Nanobody mutations against a STAS domain-containing protein

The target was a STAS domain-containing protein with this sequence: MPSIATMAETLCALPLDGEIVLDVSALAAPDLSVVQLIHSLRSEATAQGGDVRLSAPAGEALTALLHRGGFTDAMTPDDNAFWFHGVPLQ

The starting nanobody, numbered sequentially along its chain, had this sequence: QVQLVESGGGLVQPGGSLRLSCAASGFSVEDYLMIWVRQAPGKGPEWIAYIIGALRYNRDDSTKGRFTISRDNAKNTLYLQMTSLKPEDTALYYCARPREGSLTEFYRGPGTQVTVSS

Computed backbone of the complex, before any changes:
């Protein structure tokens, strides 16, 4: 069974030079490895001239995970637009 | 041994819908990144949809939200639901899975032809 890290390496090899919509709505119990996977995907897409968006803003579980991991402490405007579609954090 | 077999293609008029299937054997589809790729005549391959675990990815620039990837783990089958089909969607469609330990090599099936013509 491939690990999340192995999947991230595979995803970075994919052609990501277009507009990619990521659907995270089925994530029942996300962990920090999922956040790293999504970060790697965003970084690689940008390097190829593409763009990655969420189909919907981060749900409650993912938002809580982002807070616990310290990702929201120094969030850039681009990160806020990505994770929360520009809606201020509560 | 790893095997992928696509089905569900055919001739369809613009505005129509098709559901493509990719029957997998030799591995469980839920454990791997699975990809739908299309290749139109005279063009390079275009990677249009991805599924890994609970994450799904779709190319929005070419499909404009018209294509949806899904998976049935009990049937070990990957699906691509296509709606509002256009002539530019005419292509050979195939599914793919990464080979173990490789970033650039994939198992793929022979593909299923989708032809959109009035």
């Amino acid at each position: 069974m491939p690990s999340i890290a192995t999947m991230a390496e595979t995803l970075c090899a994919l052609p990501l030079d277009g507009e990619i919509v990521l659907d995270v709505s089925a994530l029942a119990a996300p962990d920090l490895s999922v956040v790293q996977l999504i970060h790697s995907l965003r970084s690689e897409a940008t390097a190829q001239g593409g763009d990655v968006r969420l189909s919907a803003p981060a749900g409650e579980a993912l938002t809580a995970l982002l807070h616990r991991g310290g990702f929201t402490d120094a969030m850039t405007p681009d990160d806020n637009a990505f994770w929360f579609h520009g809606v201020p954090l509560q | 041994q790893v095997q992928l077999v696509e089905s569900g293609g055919g001739l369809v008029q613009p505005g129509g819908s098709l559901r493509l299937s990719c029957a997998a054997s030799g591995f469980s589809v839920e454990d791997y990144l699975m990809i739908w790729v299309r290749q139109a005549p005279g063009k390079g391959p275009e990677w249009i949809a991805y599924i890994i675990g609970a994450l799904r990815y779709n190319r929005d620039d070419s499909t404009k939200g018209r294509f949806t990837i899904s998976r049935d783990n009990a049937k070990n089958t990957l699906y691509l639901q296509m709606t509002s089909l256009k002539p530019e969607d005419t292509a050979l469609y195939y599914c793919a899975r990464p080979r173990e330990g490789s970033l650039t090599e994939f198992y793929r099936g022979p593909g299923t032809q989708v032809t959109v013509s009035s």

All structures and binding outcomes described here were computed predictions, and none was measured in an experiment.

The first step changed D to V at position 31, in the binder's first complementarity-determining region (CDR1). Compared with the starting design, which served as the baseline, this binder showed a probable loss of predicted affinity. Neither could be placed reliably on the target, so contacts offered no explanation. D31 was kept.

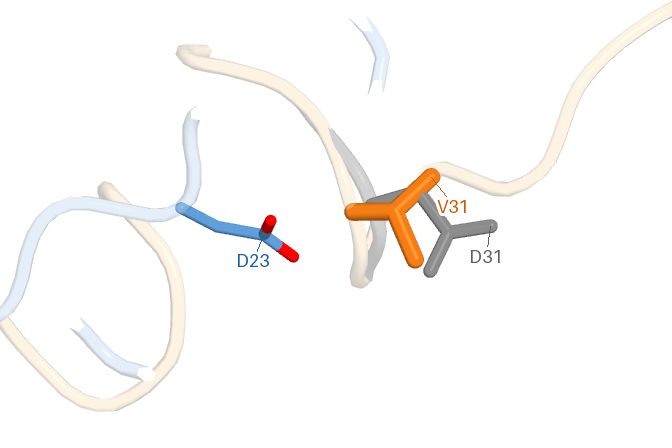
Binder position 31 with the old D in gray, the new V in orange and target D23 in blue, with the binders superimposed. Only one of the repeated predictions is pictured each time, with dashes for its possible hydrogen bonds; the text goes by what most predictions agree on, which may be fewer bonds.

Next came R to Q at position 56, in CDR2. This form was predicted to perform worse than the baseline. It removed a positive charge, but with both binding modes uncertain, the loss could not be traced to any interaction. R56 stayed.

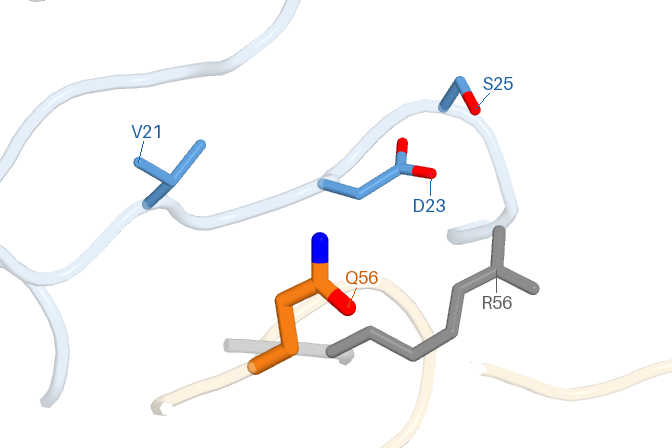
R to Q at binder position 56, with target V21, D23 and S25.

With R to T at position 59, also in CDR2, predicted binding appeared diminished. Again there was no dependable complex to interpret, and the starting design remained the baseline.

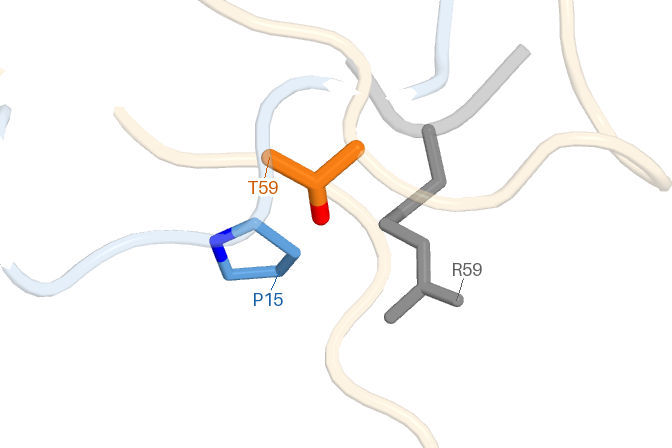
R to T at binder position 59, overlaid beside target P15.

The modeled complex suggested that L to I at position 55, in CDR2, greatly tightened binding. The nanobody now had a well-defined position, with its I55 against target L11, L22 and L41. Leucine and isoleucine are equal in size and both hydrophobic, but isoleucine branches closer to the backbone. That shape may have fitted this leucine cluster better, or favored an extended backbone beside the target strand carrying L22. The I55 design became the baseline.

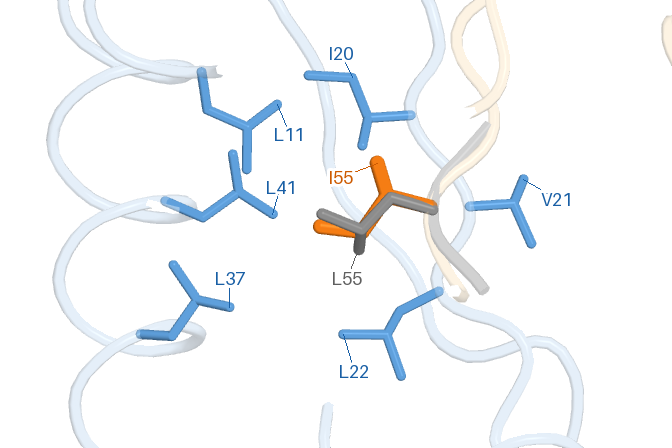
L to I at binder position 55, overlaid among target residues including L11, L22 and L41.

The binder carrying D to F at position 31 showed a large loss of predicted affinity relative to the new baseline. Its D31 had formed a hydrogen bond to the backbone of target M1, whereas F31 found no lasting partner. The ring apparently gave up a polar interaction without gaining hydrophobic burial in return, and the mutation was dropped.

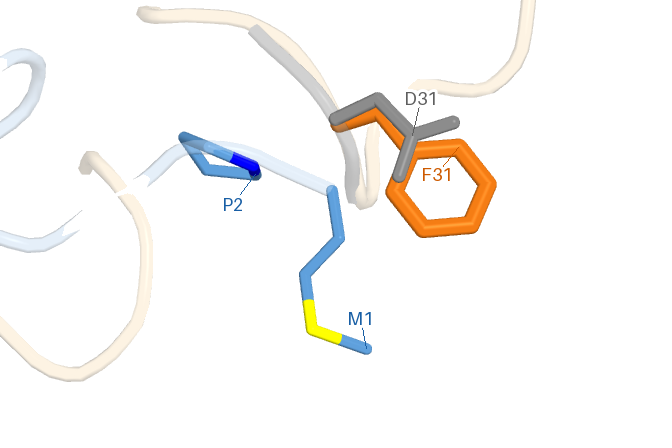
D to F at binder position 31, with target M1 and P2.

The form with D to E at position 31 was predicted to perform on a par with the baseline. Glutamate preserved the hydrogen bond to the target's M1 backbone and also rested against that residue. This suggested that the carboxylate mattered more than the length of the side chain carrying it. With no advantage to the change, D31 stayed.

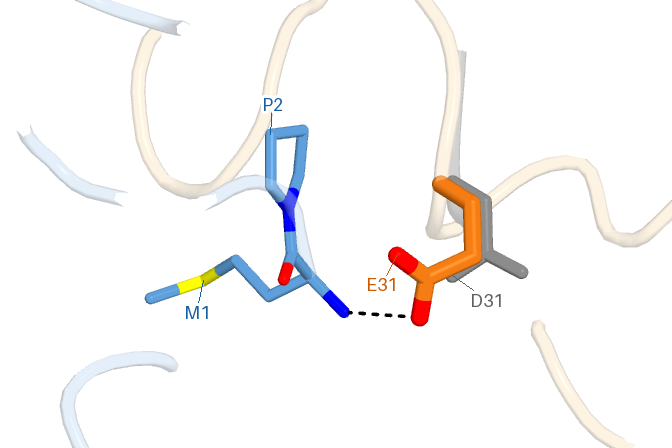
D to E at binder position 31, with target M1 and P2.

In the presence of N to H at position 58, in CDR2, modeled binding appeared greatly diminished. The backbone of N58 had been hydrogen-bonded to the backbone of target E19, but H58 paired with V21 as the nanobody moved. Binder A54 gained contact with target A26 and L27, and binder I55 with target V24. Meanwhile, binder L33 left target L14, and binder Y50 lost its packing and hydrogen bond with target P15. The histidine ring may have fitted poorly in the original alignment, and N58 was retained.

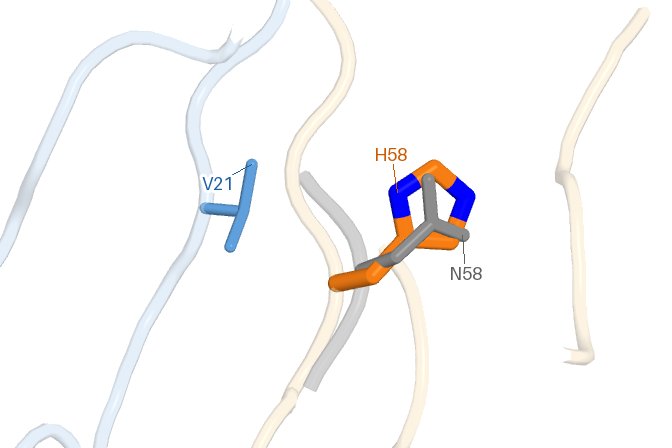
N to H at binder position 58, overlaid beside target V21.

The model suggested that N to S at position 58 left binding about the same. Serine maintained the backbone hydrogen bond with target E19. Since that bond used only main-chain atoms, the asparagine amide seemed dispensable. The baseline did not change.

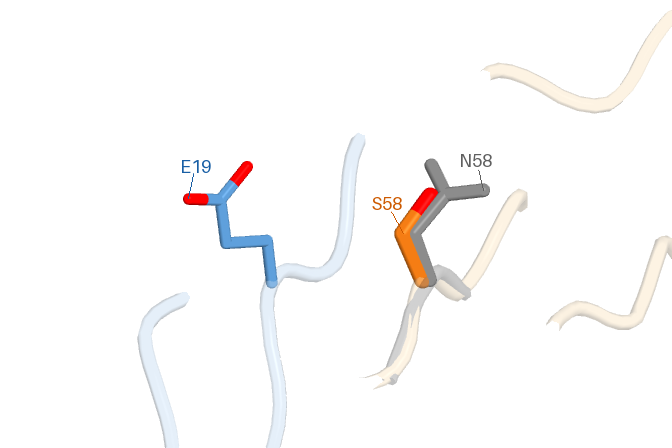
N to S at binder position 58, with target E19.

Compared with the baseline, the binder carrying D to K at position 31 showed a steep fall in predicted affinity. In place of the bond to target M1, K31 lay against target P15 and made a backbone hydrogen bond with L16. The nanobody had shifted, and its I55 no longer reached target L41. Reversing the charge plausibly disfavored the original position near the target's amino terminus, so acidic D31 remained.

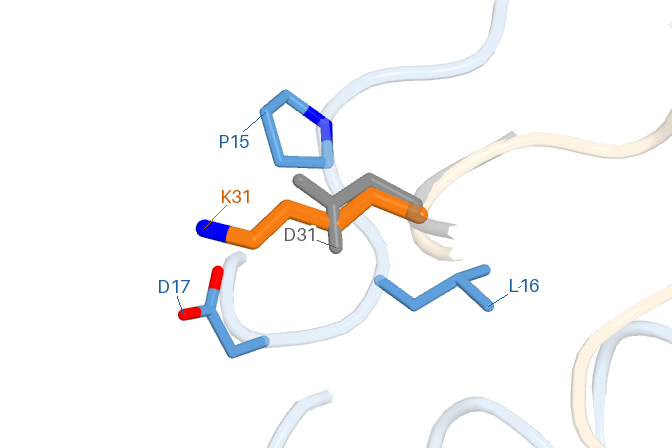
D to K at binder position 31, overlaid beside target P15, L16 and D17.

R to Q at position 56 was then tried with I55 present, and this form was predicted to match the baseline. Glutamine lost arginine's packing against target V21 but preserved the backbone hydrogen bond to it, which seemed to be the more important contact. R56 stayed. The same mutation had been unfavorable in the starting design, a reminder that an outcome can depend on the surrounding sequence.

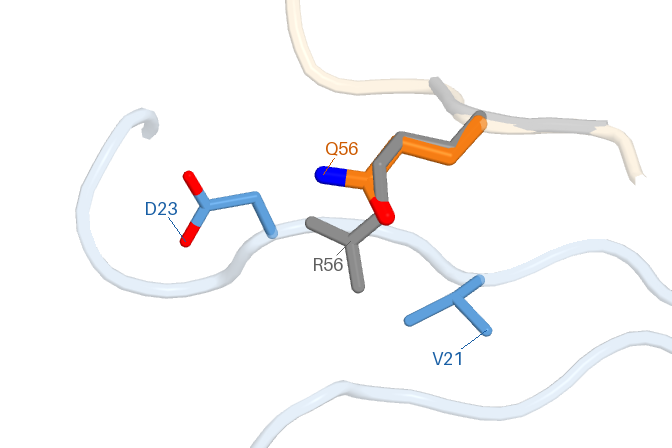
R to Q at binder position 56, with target V21 and D23.

With Y to R at position 57, in CDR2, predicted binding appeared much weaker. The tyrosine had lain against target P15, L16, G18 and I20 while hydrogen-bonding to D17. The arginine variant had no reliable placement at all. Although a positive charge near D17 might look attractive, a flexible side chain probably could not replace a broad ring along this loop. Y57 was kept.

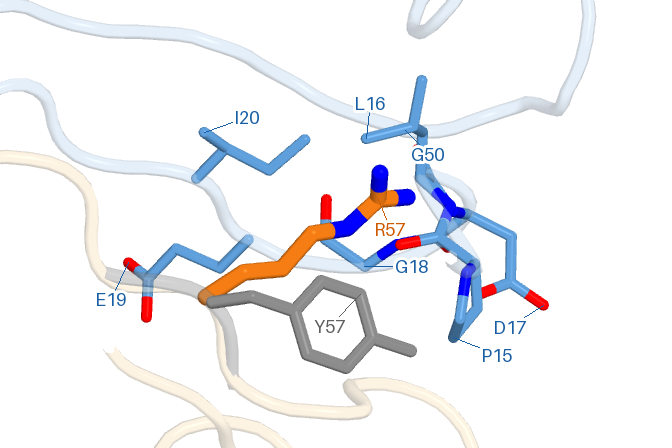
Y to R at binder position 57, overlaid beside target P15 through I20 and G50.

The modeled complex suggested that I to Y at position 52, in CDR2, greatly loosened binding. Isoleucine had packed against M7 and T10 on a target helix. Tyrosine kept both contacts, reached target P2 and added a hydrogen bond to T10. The contacts therefore did not explain the loss, and a richer-looking interface was no guarantee of a better prediction. I52 stayed.

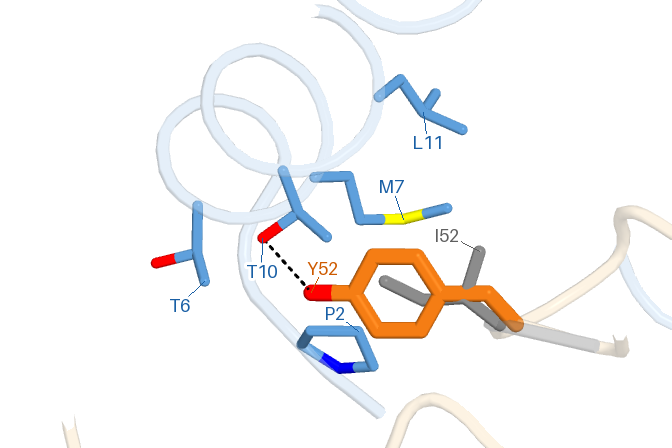
I to Y at binder position 52, with target P2, T6, M7, T10 and L11.

The binder carrying R to G at position 56 showed far lower predicted affinity than the baseline. Where arginine had supplied packing and a backbone bond to target V21, glycine left the whole binding mode uncertain. Because glutamine had been tolerated on this baseline, lost charge was an unlikely cause. More plausibly, glycine made the segment too flexible to pair steadily with the target strand. It was not carried forward.

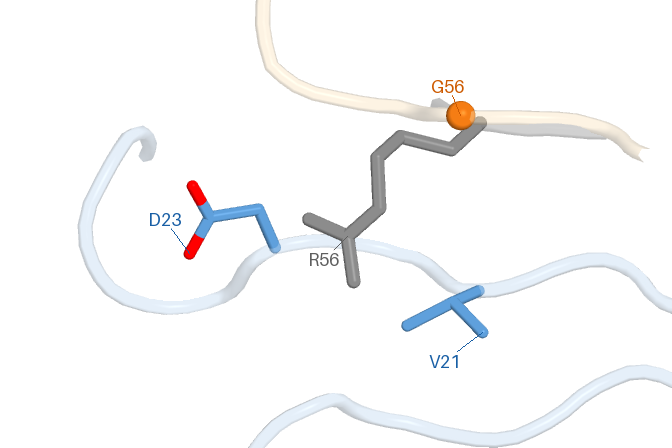
R to G at binder position 56, overlaid beside target V21 and D23.

The form with G to F at position 53, in CDR2, was predicted to perform worse than the baseline. Glycine had only grazed target M1, P2 and M7, while phenylalanine pressed against P2, M7, T10 and L11. However, binder I52 lost its contacts with target M7 and T10, and binder D31 lost its bond to M1. The ring seemed to gain its place at its neighbors' expense, and G53 was retained.

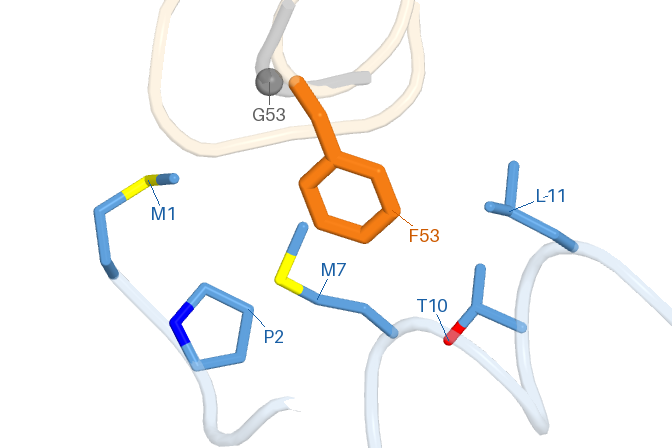
G to F at binder position 53, with target M1, P2, M7, T10 and L11.

In the presence of I to W at position 52, modeled binding appeared diminished. Tryptophan still touched target M7 and T10 and also reached L11, but binder D31 lost its bond to target M1 and binder I55 lost contact with target L41. Taken with the tyrosine result, this suggested that aromatic rings suited the site poorly. Size alone was not the explanation, since the larger tryptophan cost less. I52 again stayed.

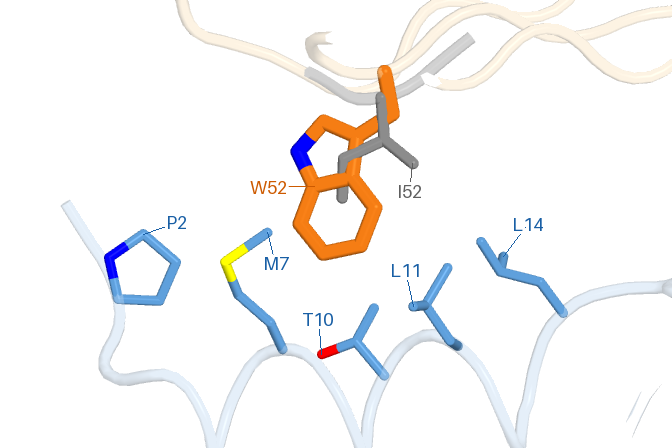
I to W at binder position 52, with target P2, M7, T10, L11 and L14.

The model suggested that G to D at position 53 loosened binding severely. Aspartate made no consistent target contact, and the nanobody moved, bringing its A54 against target A26 and L27 and its I55 against V24. Binder D31, L33 and I52 lost their contacts with target M1, L14 and T10, respectively. As both an aromatic and an acidic replacement had fared poorly, position 53 probably needed glycine's small size or backbone freedom. The baseline was unchanged.

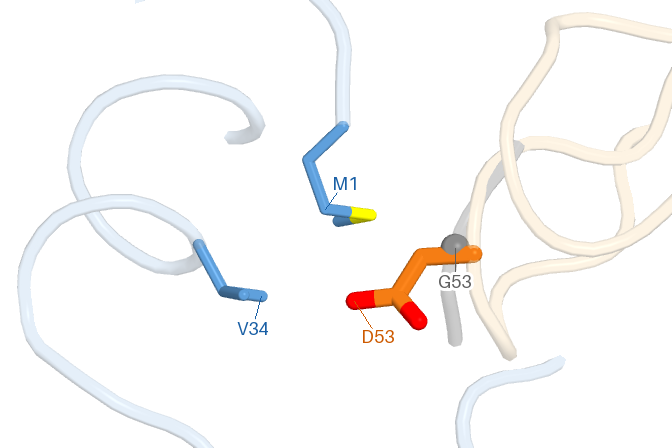
G to D at binder position 53, overlaid with target M1 and V34.

Compared with the baseline, the binder carrying A to F at position 54, in CDR2, showed a large gain in predicted affinity. Alanine had contributed a backbone hydrogen bond with target D23. Phenylalanine kept it and settled among target M1, M7, L22, V24, L27, V34, L37 and I38, while binder R56 gained a salt bridge to D23. The ring most likely filled a hydrophobic pocket that alanine's methyl group could not reach. The design with F54 and I55 became the baseline.

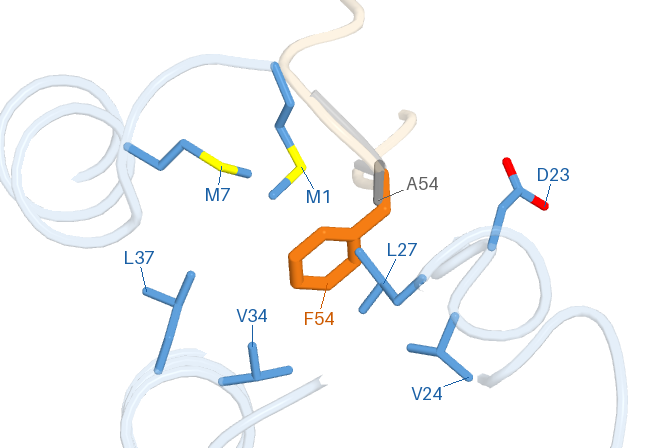
A to F at binder position 54, with target M1, M7, D23, V24, L27, V34 and L37.

The form with R to I at position 56 was predicted to perform about as well as this baseline. Isoleucine retained both the backbone bond and the packing with target V21. The salt bridge to target D23 disappeared, as did the contact between binder F54 and target V24, so neither seemed essential. R56 was left in place.

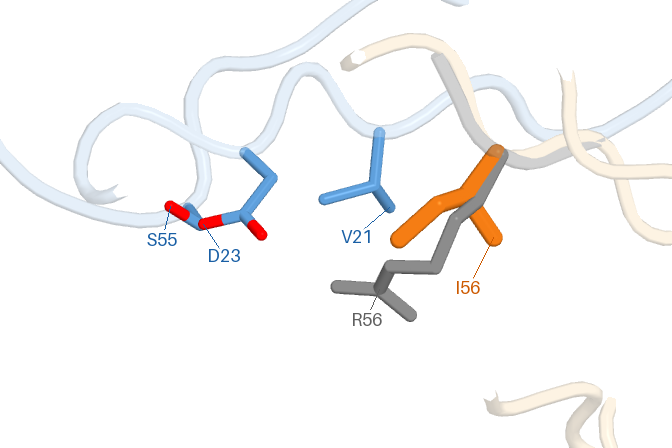
R to I at binder position 56, with target V21, D23 and S55.

With N to V at position 58, predicted binding appeared unaffected. Like asparagine and serine, valine maintained the backbone hydrogen bond with target E19, suggesting that compactness mattered more here than polarity. N58 stayed.

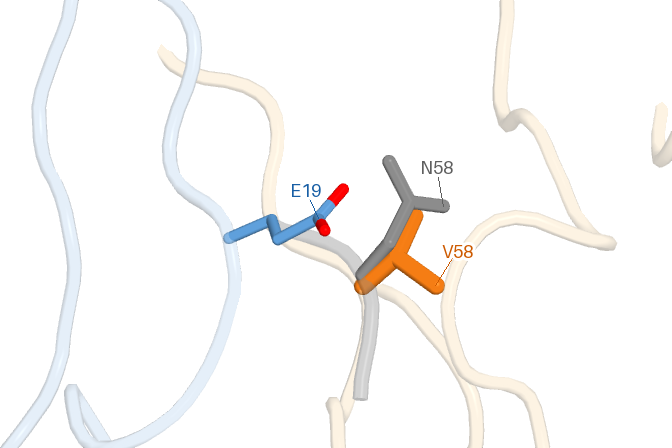
N to V at binder position 58, with target E19.

The best design overall combined L to I at position 55 with A to F at position 54, and was predicted to bind far better than the start. Its sequence was: QVQLVESGGGLVQPGGSLRLSCAASGFSVEDYLMIWVRQAPGKGPEWIAYIIGFIRYNRDDSTKGRFTISRDNAKNTLYLQMTSLKPEDTALYYCARPREGSLTEFYRGPGTQVTVSS

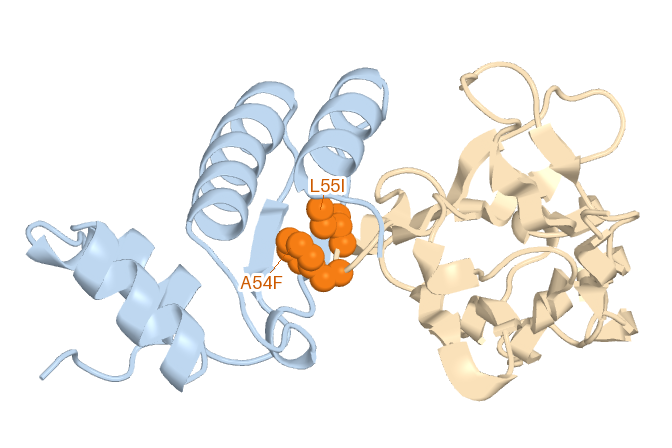
The whole final complex, with the target in pale blue, the binder in pale orange and its changed side chains, F54 and I55, as orange spheres.

The predictions favored a binder whose CDR2 ran alongside a target strand and filled the hydrophobic surface next to it. The backbones of binder positions 54, 56 and 58 paired with target D23, V21 and E19, respectively. Position 54 did best with a large hydrophobic ring, and position 55 with isoleucine against target M7, L11, L22 and L41. Tyrosine at 57 covered the target loop from P15 to G18, while isoleucine at 52 and glycine at 53 suited the space beside the helix. An acidic residue at 31, either D or E, held the backbone of target M1. Binder L33, W47, Y50 and L103 completed the interface around target T10, L11, L14 and P15, although their preferences were not tested.

Once I55 was present, the predictions allowed R, Q or I at binder position 56 and compact N, S or V at 58. They disfavored hydrophobic or positive residues at 31, aromatic rings at 52, phenylalanine or aspartate at 53, glycine at 56, arginine at 57 and histidine at 58. Added bulk was favored where it filled the target's hydrophobic pocket and left the backbone pairing intact.